# Design review: a nanobody against HesB

The starting design is a 116-residue nanobody (VHH) that sits against an exposed strand of the Fe-S cluster assembly protein HesB from a Streptosporangiales bacterium. All structures and effects on binding here are computed estimates, untested by experiment.

Target sequence: MLALTDNAVSVIRQLASTTETPETTGVRIATSDEETLSLALAPEATDGDQVVENQGARVYLAGDAATLLNDRTLDAAVEEDGSVQFFVAPDAPETPQEG

Starting binder sequence: QVQLVESGGGLVQPRGSLRLSCAASGFFVILIKRSWYRQAPGKEREMVSTIDILYGTTNYSDSVKGRFTISRDNAKNTVYLHMNSLKPEDTAVYYCNAGSRYDAPWGQGTQVTVSS

The predicted pose of the binder on its target:
């Protein structure tokens, strides 16, 4: 199952939080060409989606995206210009090794 | 939709080292695989290294294995190519690619010149 960081939860809630979207609105993730994941706002899950919900943030995973992201962690960062970037967090921090 | 910008190329002496960077940007996308290719004058573009962004699995061409290292910084959406023990035959334009297939998006390239 995909995990969400606190940053990802916050960003997803902000993106879904408009006066004109259903309360089931979340971020849907699907593969677009085998080597790219596309993210989009979706008002609800599509048949066959895996649903991930954490603290009011919803993520809908298409079948192949669910397989690729299994046991991974989705993170988000806000850029200096206010734009949002989603990324997959590493399993462990990279530490420089001498020798 | 995805833009790639390479940097870090330059002129370096044999047995020298260089680090290339490839920053990716694209609204609402996550790249799963990233790669470096290179093209020497008069030659076809060839794969140098690939990395799986999700699991960290790396591959290298035989010509660079043991000398080059690909790494990633997912938070910056950036991959690096650490090049050591450089040889004149490493002279080429180095391109990053938003996947591991020739039809994936490419950057504009950065020149690496190893002078003897």
């Amino acid at each position: 199952m995909l995990a969400l960081t606190d940053n990802a939860v916050s960003v997803i809630r902000q993106l879904a939080s408009t006066t004109e979207t259903p309360e089931t609105t979340g971020v849907r993730i699907a593969t677009s060409d085998e080597e790219t994941l596309s993210l989009a706002l979706a008002p609800e899950a599509t048949d066959g989606d895996q649903v991930v919900e954490n603290q009011g943030a919803r993520v809908y995973l298409a079948g192949d995206a669910a397989t690729l992201l299994n046991d991974r962690t989705l993170d988000a960062a806000v850029e200096e210009d206010g734009s949002v970037q989603f990324f997959v967090a590493p399993d462990a921090p990279e530490t420089p090794q001498e020798g | 939709q995805v833009q790639l910008v390479e940097s870090g190329g330059g002129l370096v002496q044999p047995r020298g080292s260089l680090r290339l960077s490839c920053a990716a940007s694209g609204f609402f996308v996550i790249l799963i695989k990233r790669s470096w290719y290179r093209q020497a004058p008069g030659k076809e573009r060839e794969m140098v290294s690939t990395i799986d962004i999700l699991y960290g699995t790396t591959n290298y061409s035989d010509s660079v294995k043991g000398r080059f290292t690909i790494s990633r910084d997912n938070a910056k959406n950036t991959v690096y190519l650490h090049m050591n023990s450089l040889k004149p035959e490493d002279t080429a334009v180095y391109y990053c690619n938003a996947g591991s297939r020739y039809d994936a998006p490419w950057g504009q390239g950065t020149q690496v010149t190893v002078s003897s």

Numbering runs sequentially along each chain, without an antibody scheme. The binder's CDR1 lies alongside the target strand, with Phe28, Ile30 and Ile32 making backbone hydrogen bonds to target Leu39, Leu37 and Glu35, respectively. In CDR2, Leu54 and Tyr55 sit by target Leu68 and Arg72. In CDR3, Ser100 and Arg101 meet the acidic loop of target Glu34 and Glu35, while framework Asn74 and Ala75 reach target Val88 and Phe87.

Each candidate is compared with the parent, the best design so far. Swaps always refer to the binder.

## Candidate 1

The swaps are Gly26 to Asp, Phe27 to Ile and Tyr55 to Phe. Gly26 grazes target Gln85, Phe27 has no lasting contact, and Tyr55 hydrogen-bonds to the target's Leu68 backbone and rests on its Arg72. Predicted binding drops sharply, with no reliable pose. Losing the tyrosine hydroxyl may contribute, but the three effects cannot be separated.

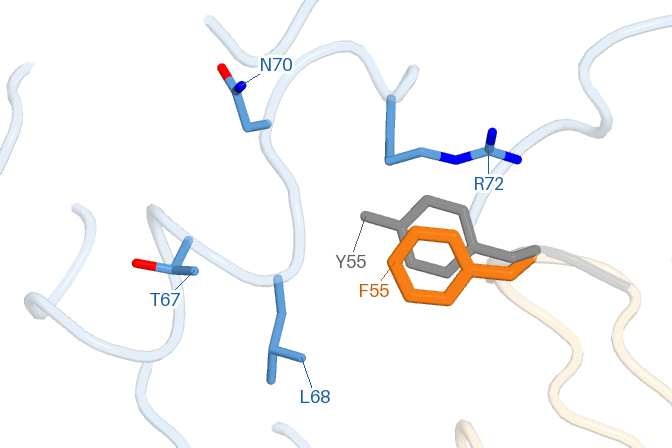
Tyr55 to Phe, overlaid on the parent's pose near target Leu68 and Arg72, with the old side chain gray, the new one orange and target residues blue. Dashes in these pictures mark polar contacts in a single prediction; the text goes by what most predictions agree on, which may be fewer bonds.

## Candidate 2

Arg101 to Gly replaces a CDR3 residue that forms a salt bridge with target Glu34 and leans on target Glu35. The variant should bind less tightly than the parent. Its placement is uncertain, but glycine probably gives up useful contact and positive charge beside an acidic loop.

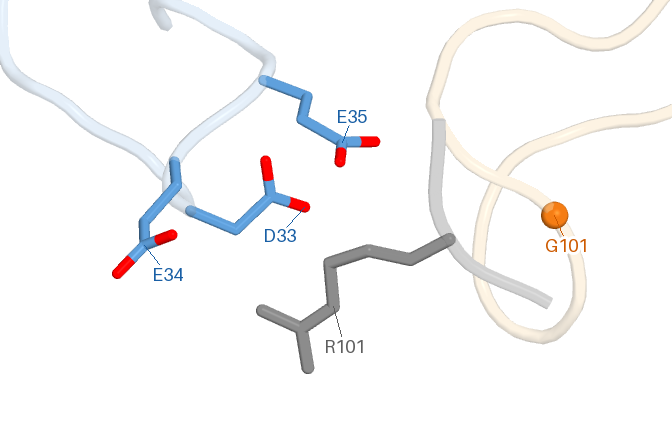
Arg101 to Gly beside target Asp33, Glu34 and Glu35.

## Candidate 3

Gly26 to Leu adds a side chain where CDR1 only brushes target Gln85. Predicted binding is far better than the parent's, and this becomes the new parent. The Leu26 backbone and framework Asn77 both gain hydrogen bonds to target Gln85. Since neither bond uses the leucine side chain, the benefit may come from steadying a loop that glycine leaves flexible.

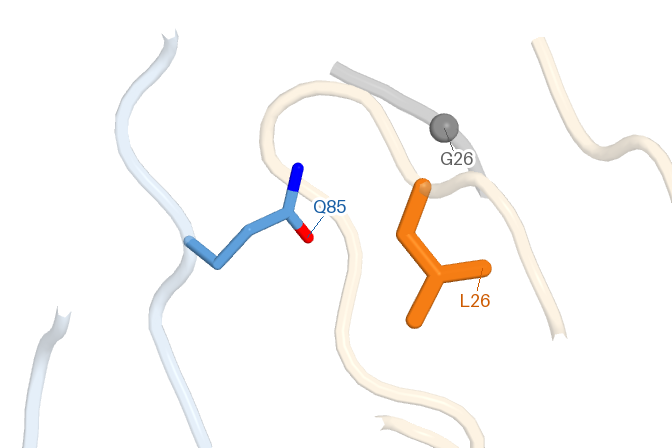
Gly26 to Leu beside target Gln85.

## Candidate 4

Phe28 to His alters a residue that packs against target Leu39 and pairs with its backbone. Modeled binding falls steeply. His28 keeps the backbone bond but loses the packing, even as Tyr55 gains a hydrogen bond to the target's Asn70 backbone. A polar ring seems poorly suited to this hydrophobic spot.

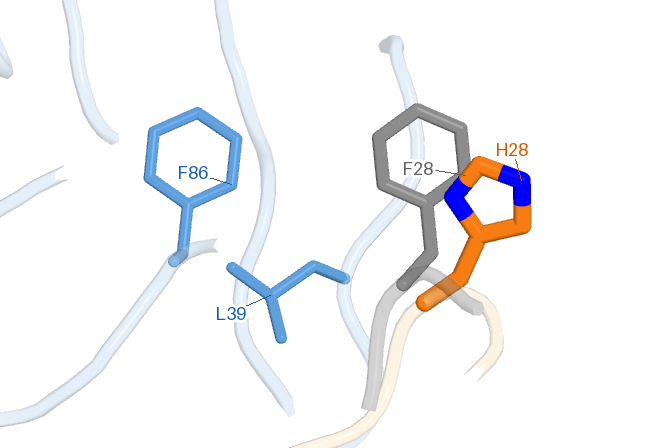
Phe28 to His near target Leu39 and Phe86.

## Candidate 5

This candidate combines Ile32 to His, Tyr55 to Gln and Ser100 to Glu. Ile32 lies against target Glu35, Thr36 and Leu37, Tyr55 meets target Leu68 and Arg72, and Ser100 hydrogen-bonds to target Glu35. The variant should bind much less tightly, and no dependable pose emerges. Repulsion between Glu100 and the acidic loop is one possible cause among several.

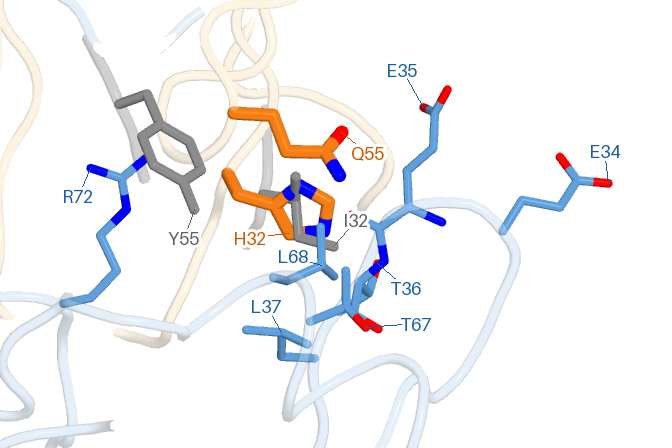
Ile32 to His and Tyr55 to Gln, with target Glu35, Leu37, Leu68 and Arg72.

## Candidate 6

Phe28 to Ile puts a branched aliphatic group in place of the ring on target Leu39. Computed binding is far worse than the parent's, without a settled pose. Hydrophobicity alone appears insufficient, perhaps because isoleucine branches close to the backbone and has a shorter reach.

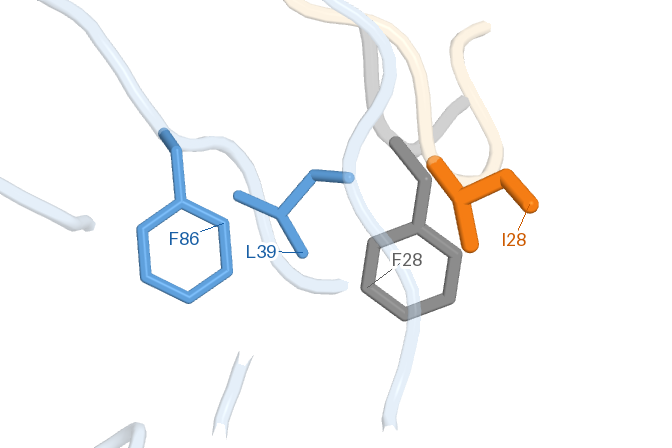
Phe28 to Ile near target Leu39 and Phe86.

## Candidate 7

The swaps are Leu26 to Pro, Ile32 to Val and Leu54 to Tyr. Leu26 bonds to target Gln85 and Ile32 lines the target strand. Leu54 packs against target Leu68 and Val88, with a backbone hydrogen bond to target Arg72. Predicted binding goes down heavily, and the pose is unresolved. Proline could distort CDR1, valine could leave a gap, or tyrosine could crowd the target helix.

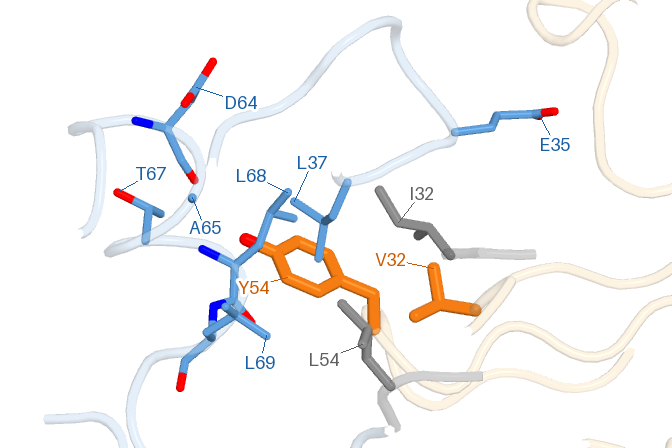
Leu54 to Tyr and Ile32 to Val, overlaid on the parent's pose near target Glu35, Leu37 and Leu68.

## Candidate 8

Ser100 to Met changes a small residue that hydrogen-bonds to target Glu35 through both backbone and side chain. The variant should bind far more weakly than the parent, and it cannot be placed reliably. Methionine is longer and has no hydroxyl to offer the carboxylate, and either difference could matter.

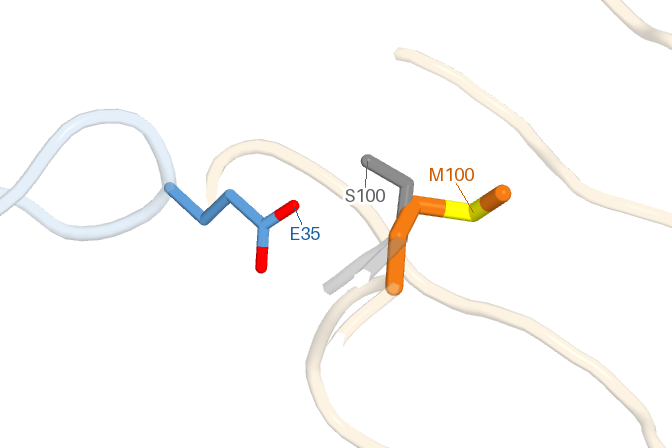
Ser100 to Met beside target Glu35.

## Candidate 9

Val29 to Tyr, Ile32 to His and Ser100 to Asn come together. Val29 lightly touches target Thr36, Leu37, Leu39 and Phe86, while Ile32 and Ser100 both bond to target Glu35. Expected binding is much worse, with no trustworthy pose. Added bulk along the strand or disruption around target Glu35 could be responsible.

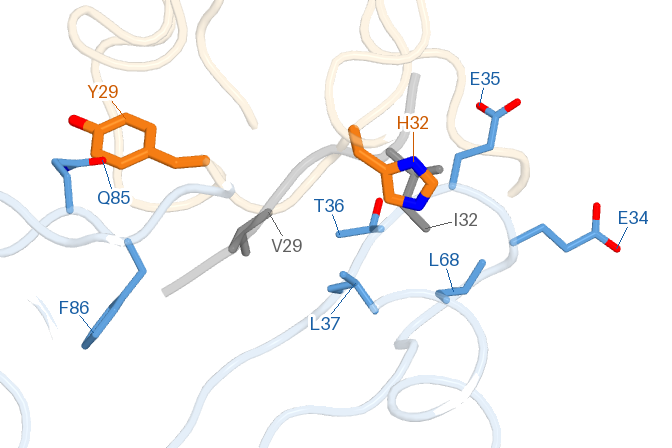
Ile32 to His and Val29 to Tyr, overlaid on the parent's pose near target Glu35, Thr36, Leu37 and Phe86.

## Candidate 10

Val29 to Thr trades a methyl for a hydroxyl at that same lightly touching position. Predicted binding goes up, making this the parent. Thr29 keeps the same faint contacts, while Leu54 gains packing against target Leu69 and Tyr55 bonds to the target's Asn70 backbone. Threonine preserves a branched shape that suits strands, but its own contacts do not explain the gain.

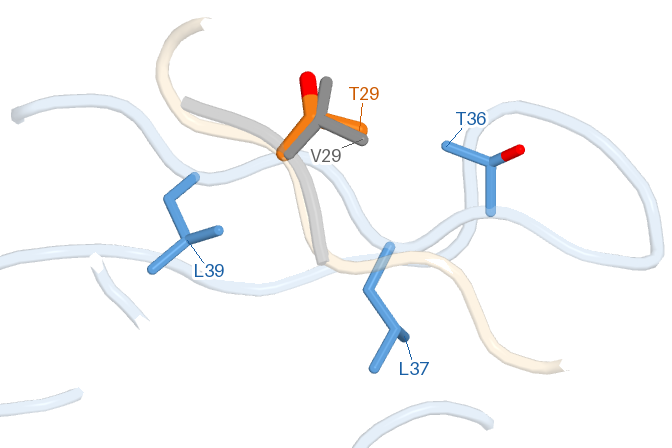
Val29 to Thr beside target Thr36, Leu37 and Leu39.

## Candidate 11

The swaps are Thr29 to Ser, Ile32 to Thr and Tyr55 to Arg. Thr29 skims the target strand and Ile32 packs along it. Tyr55 rests on target Leu68 and Arg72 and bonds to the backbone of target Leu68 and Asn70. The variant should bind much less tightly, and its pose is uncertain. Reduced hydrophobic contact at 32 and a positive charge near target Arg72 are both plausible causes.

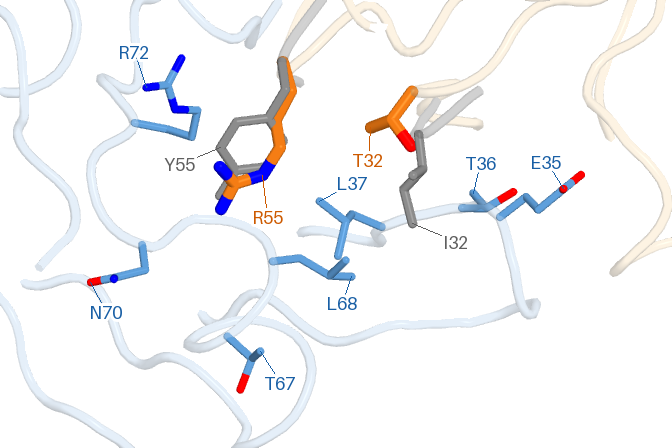
Ile32 to Thr and Tyr55 to Arg, overlaid on the parent's pose near target Leu37, Leu68 and Arg72.

## Candidate 12

Leu31 to Trp enlarges a CDR1 residue that makes only glancing contact with target Glu35 and Thr36. Modeled binding is far poorer than the parent's, with no firm placement. The lost contacts are too slight to explain this, so the large ring may disturb the loop's shape.

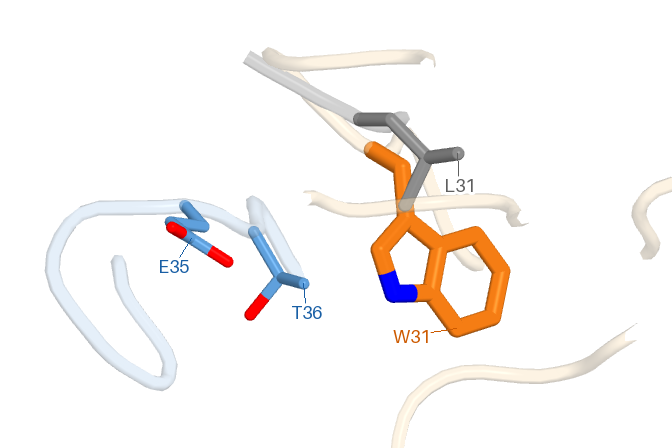
Leu31 to Trp near target Glu35 and Thr36.

## Candidate 13

This candidate carries Thr29 to Trp, Ile30 to Trp and Leu54 to Met. Thr29 brushes the strand, and Ile30 pairs with target Leu37 while nestling among target Leu37, Leu39, Phe86 and Phe87. Leu54 contacts target Leu68, Leu69, Arg72 and Val88. Predicted binding falls sharply, leaving no credible pose. Adjacent tryptophans may overfill the site, though no swap is isolated.

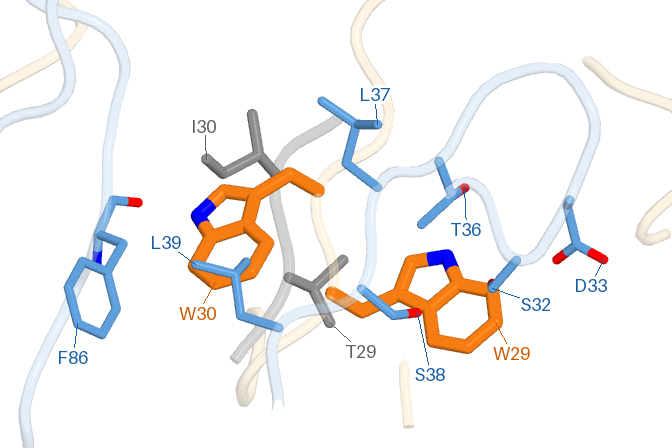
Ile30 to Trp and Thr29 to Trp, overlaid on the parent's pose near target Thr36, Leu37, Leu39 and Phe86.

## Candidate 14

The swaps are Phe28 to Met, Tyr55 to Asp and Ser100 to Thr. Phe28 now packs against target Leu15, Leu39 and Phe86, Tyr55 engages target Leu68, Asn70 and Arg72, and Ser100 bonds to target Glu35. The variant should bind more tightly than the parent, and all three swaps carry forward.

Met28 keeps the backbone bond and the packing on target Leu39 and Phe86. Thr100 retains serine's hydrogen bonds and adds packing on target Glu35. Asp55 gives up tyrosine's bonds and only grazes target Arg72 and Asp91, while Leu54 loses its packing on target Leu69. A flexible hydrophobe, an extra methyl or an acid near arginine could each help, so the credit stays shared.

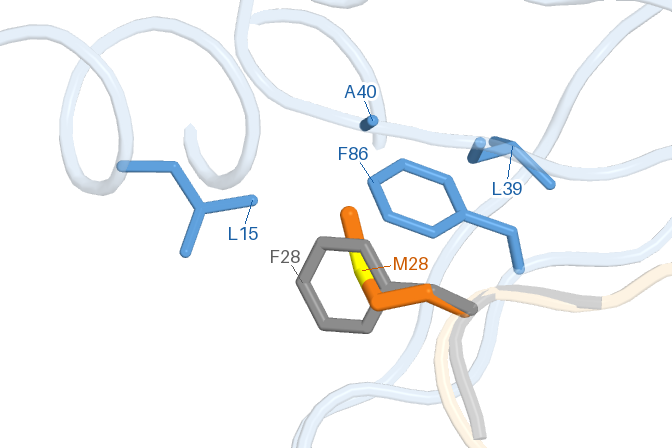
Phe28 to Met among target Leu15, Leu39, Ala40 and Phe86.

## Candidate 15

Ile53 to Leu changes a CDR2 residue with no persistent target contact. Predicted binding is on par with that of the parent, which stays. Leu53 also makes no steady contact, consistent with a conservative swap away from the interface.

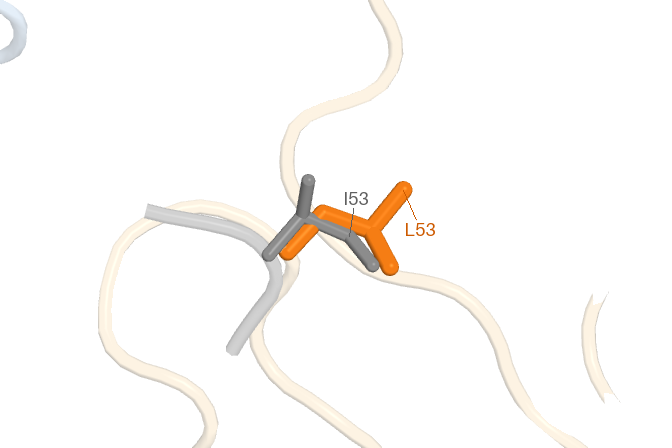
Ile53 to Leu, with no target residue close enough to draw.

## Candidate 16

Ile32 to Tyr replaces the side chain lying against target Glu35, Thr36 and Leu37. Computed binding drops a long way, and no pose is convincing. Tested alone, this swap suggests that the site cannot easily take a large polar ring in place of a compact hydrophobe.

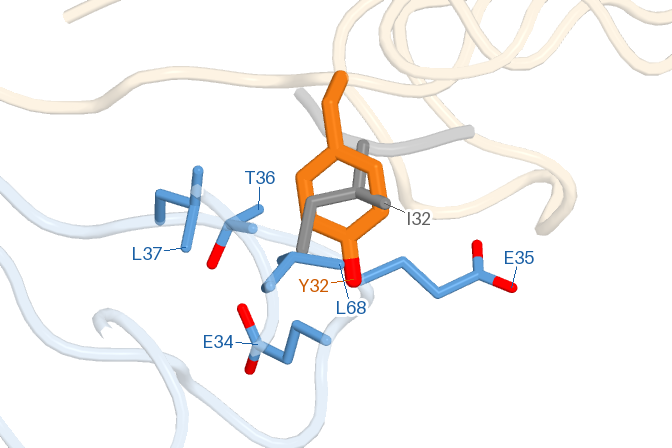
Ile32 to Tyr near target Glu35, Thr36, Leu37 and Leu68.

## Candidate 17

The swaps are Ile30 to Lys, Lys33 to Arg and Thr100 to Lys. Ile30 packs against target Leu37, Leu39 and Phe86, while Lys33 and Thr100 both contact target Glu35. The variant should bind far less tightly, with no reliable pose. Burying Lys30 among hydrophobic residues is a likely cost, although the other swaps may contribute.

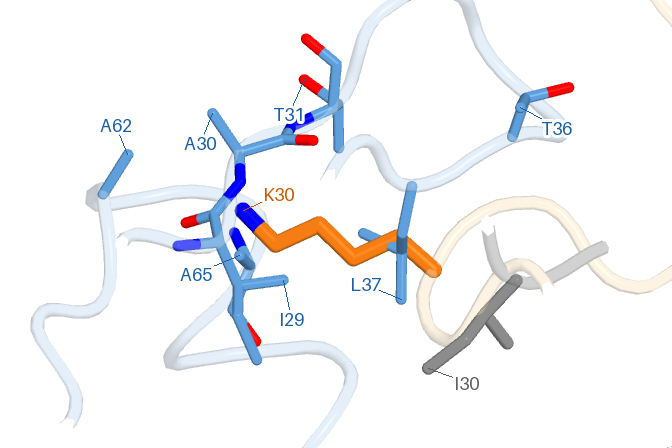
Ile30 to Lys, overlaid on the parent's pose near target Ile29, Thr36, Leu37 and Ala65.

## Candidate 18

Leu31 to Pro, Asp55 to Arg and Thr100 to Ser come together. Leu31 skims target Glu35 and Thr36, Asp55 skims target Arg72 and Asp91, and Thr100 bonds to and packs against target Glu35. Expected binding is far worse than the parent's.

Pro31 and Arg55 make only light contacts, and Ser100 keeps the hydrogen bonds without the packing. Leu54 loses its packing on target Leu68, though Met28 reaches target Ala40. Serine is present in earlier parents, so proline in the paired strand or Arg55 beside target Arg72 seems the likelier burden.

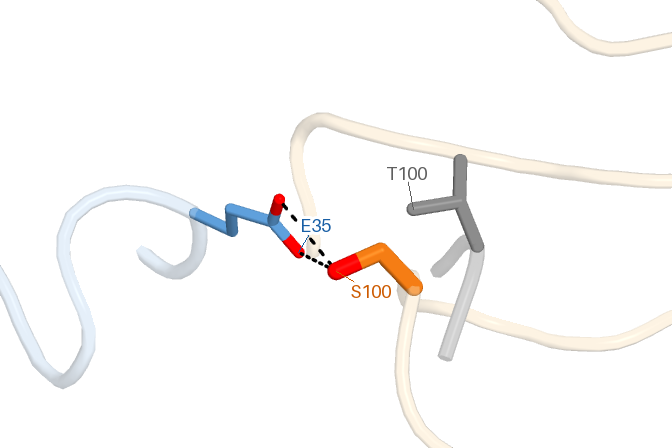
Thr100 to Ser beside target Glu35, with the old binder overlaid on the new pose.

## Candidate 19

Asp55 to Glu lengthens the acidic side chain that just reaches target Arg72 and Asp91. Predicted binding stays about level, so the parent is kept. Glu55 forms a salt bridge with target Arg72, Leu54 packs against that arginine, and Met28 gains target Ala40. The costs of desolvating and ordering the longer side chain may offset these contacts.

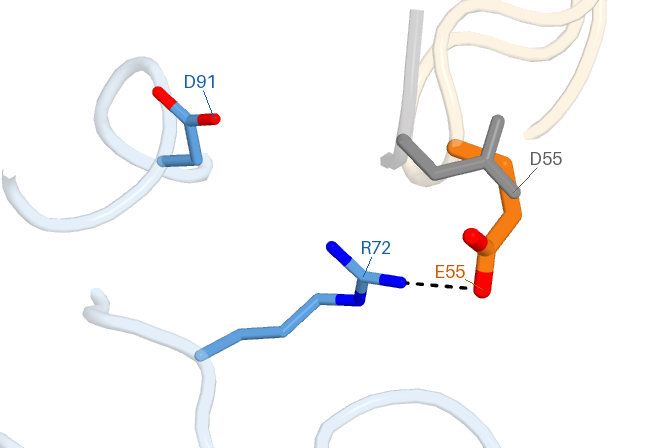
Asp55 to Glu near target Arg72 and Asp91.

## The final design

The best design is candidate 14, which carries Gly26 to Leu, Phe28 to Met, Val29 to Thr, Tyr55 to Asp and Ser100 to Thr. It has a confidently modeled interface and is predicted to bind far better than the start.

Final binder sequence: QVQLVESGGGLVQPRGSLRLSCAASLFMTILIKRSWYRQAPGKEREMVSTIDILDGTTNYSDSVKGRFTISRDNAKNTVYLHMNSLKPEDTAVYYCNAGTRYDAPWGQGTQVTVSS

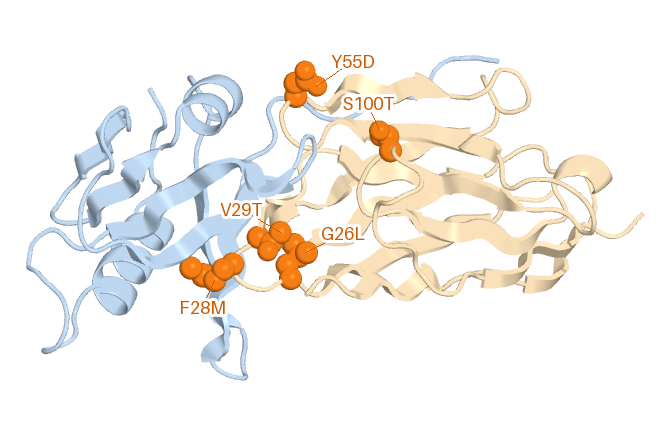
The final complex, with the target pale blue, the binder pale orange and side chains that differ from the start as orange spheres.

## What this target wants

The predictions favor a CDR1 that pairs with the target backbone at Glu35, Leu37 and Leu39 and covers the nearby hydrophobic surface. That means Met or Phe at binder position 28 and Ile at 30 and 32, with Thr preferred to Val at 29. Leu26 is favored over glycine, with its backbone and binder Asn77 bonding to target Gln85.

At the acidic loop, the models favor a small hydroxyl side chain at binder position 100, alongside Lys33 and Arg101. In the final design both of those basic residues pack against target Glu35, and Arg101 no longer shows its salt bridge. Binder Leu54 supplies hydrophobic contact with target Leu68 and Val88, and framework Asn74 and Ala75 rest on target Phe87. Asp and Glu serve about equally at binder position 55.

Single swaps argue against His or Ile at binder position 28, Trp at 31, Tyr at 32, Met at 100 and Gly at 101. Proline in CDR1, bulk or charge at 30 and arginine at 55 also look unfavorable, but that evidence comes only from combined swaps.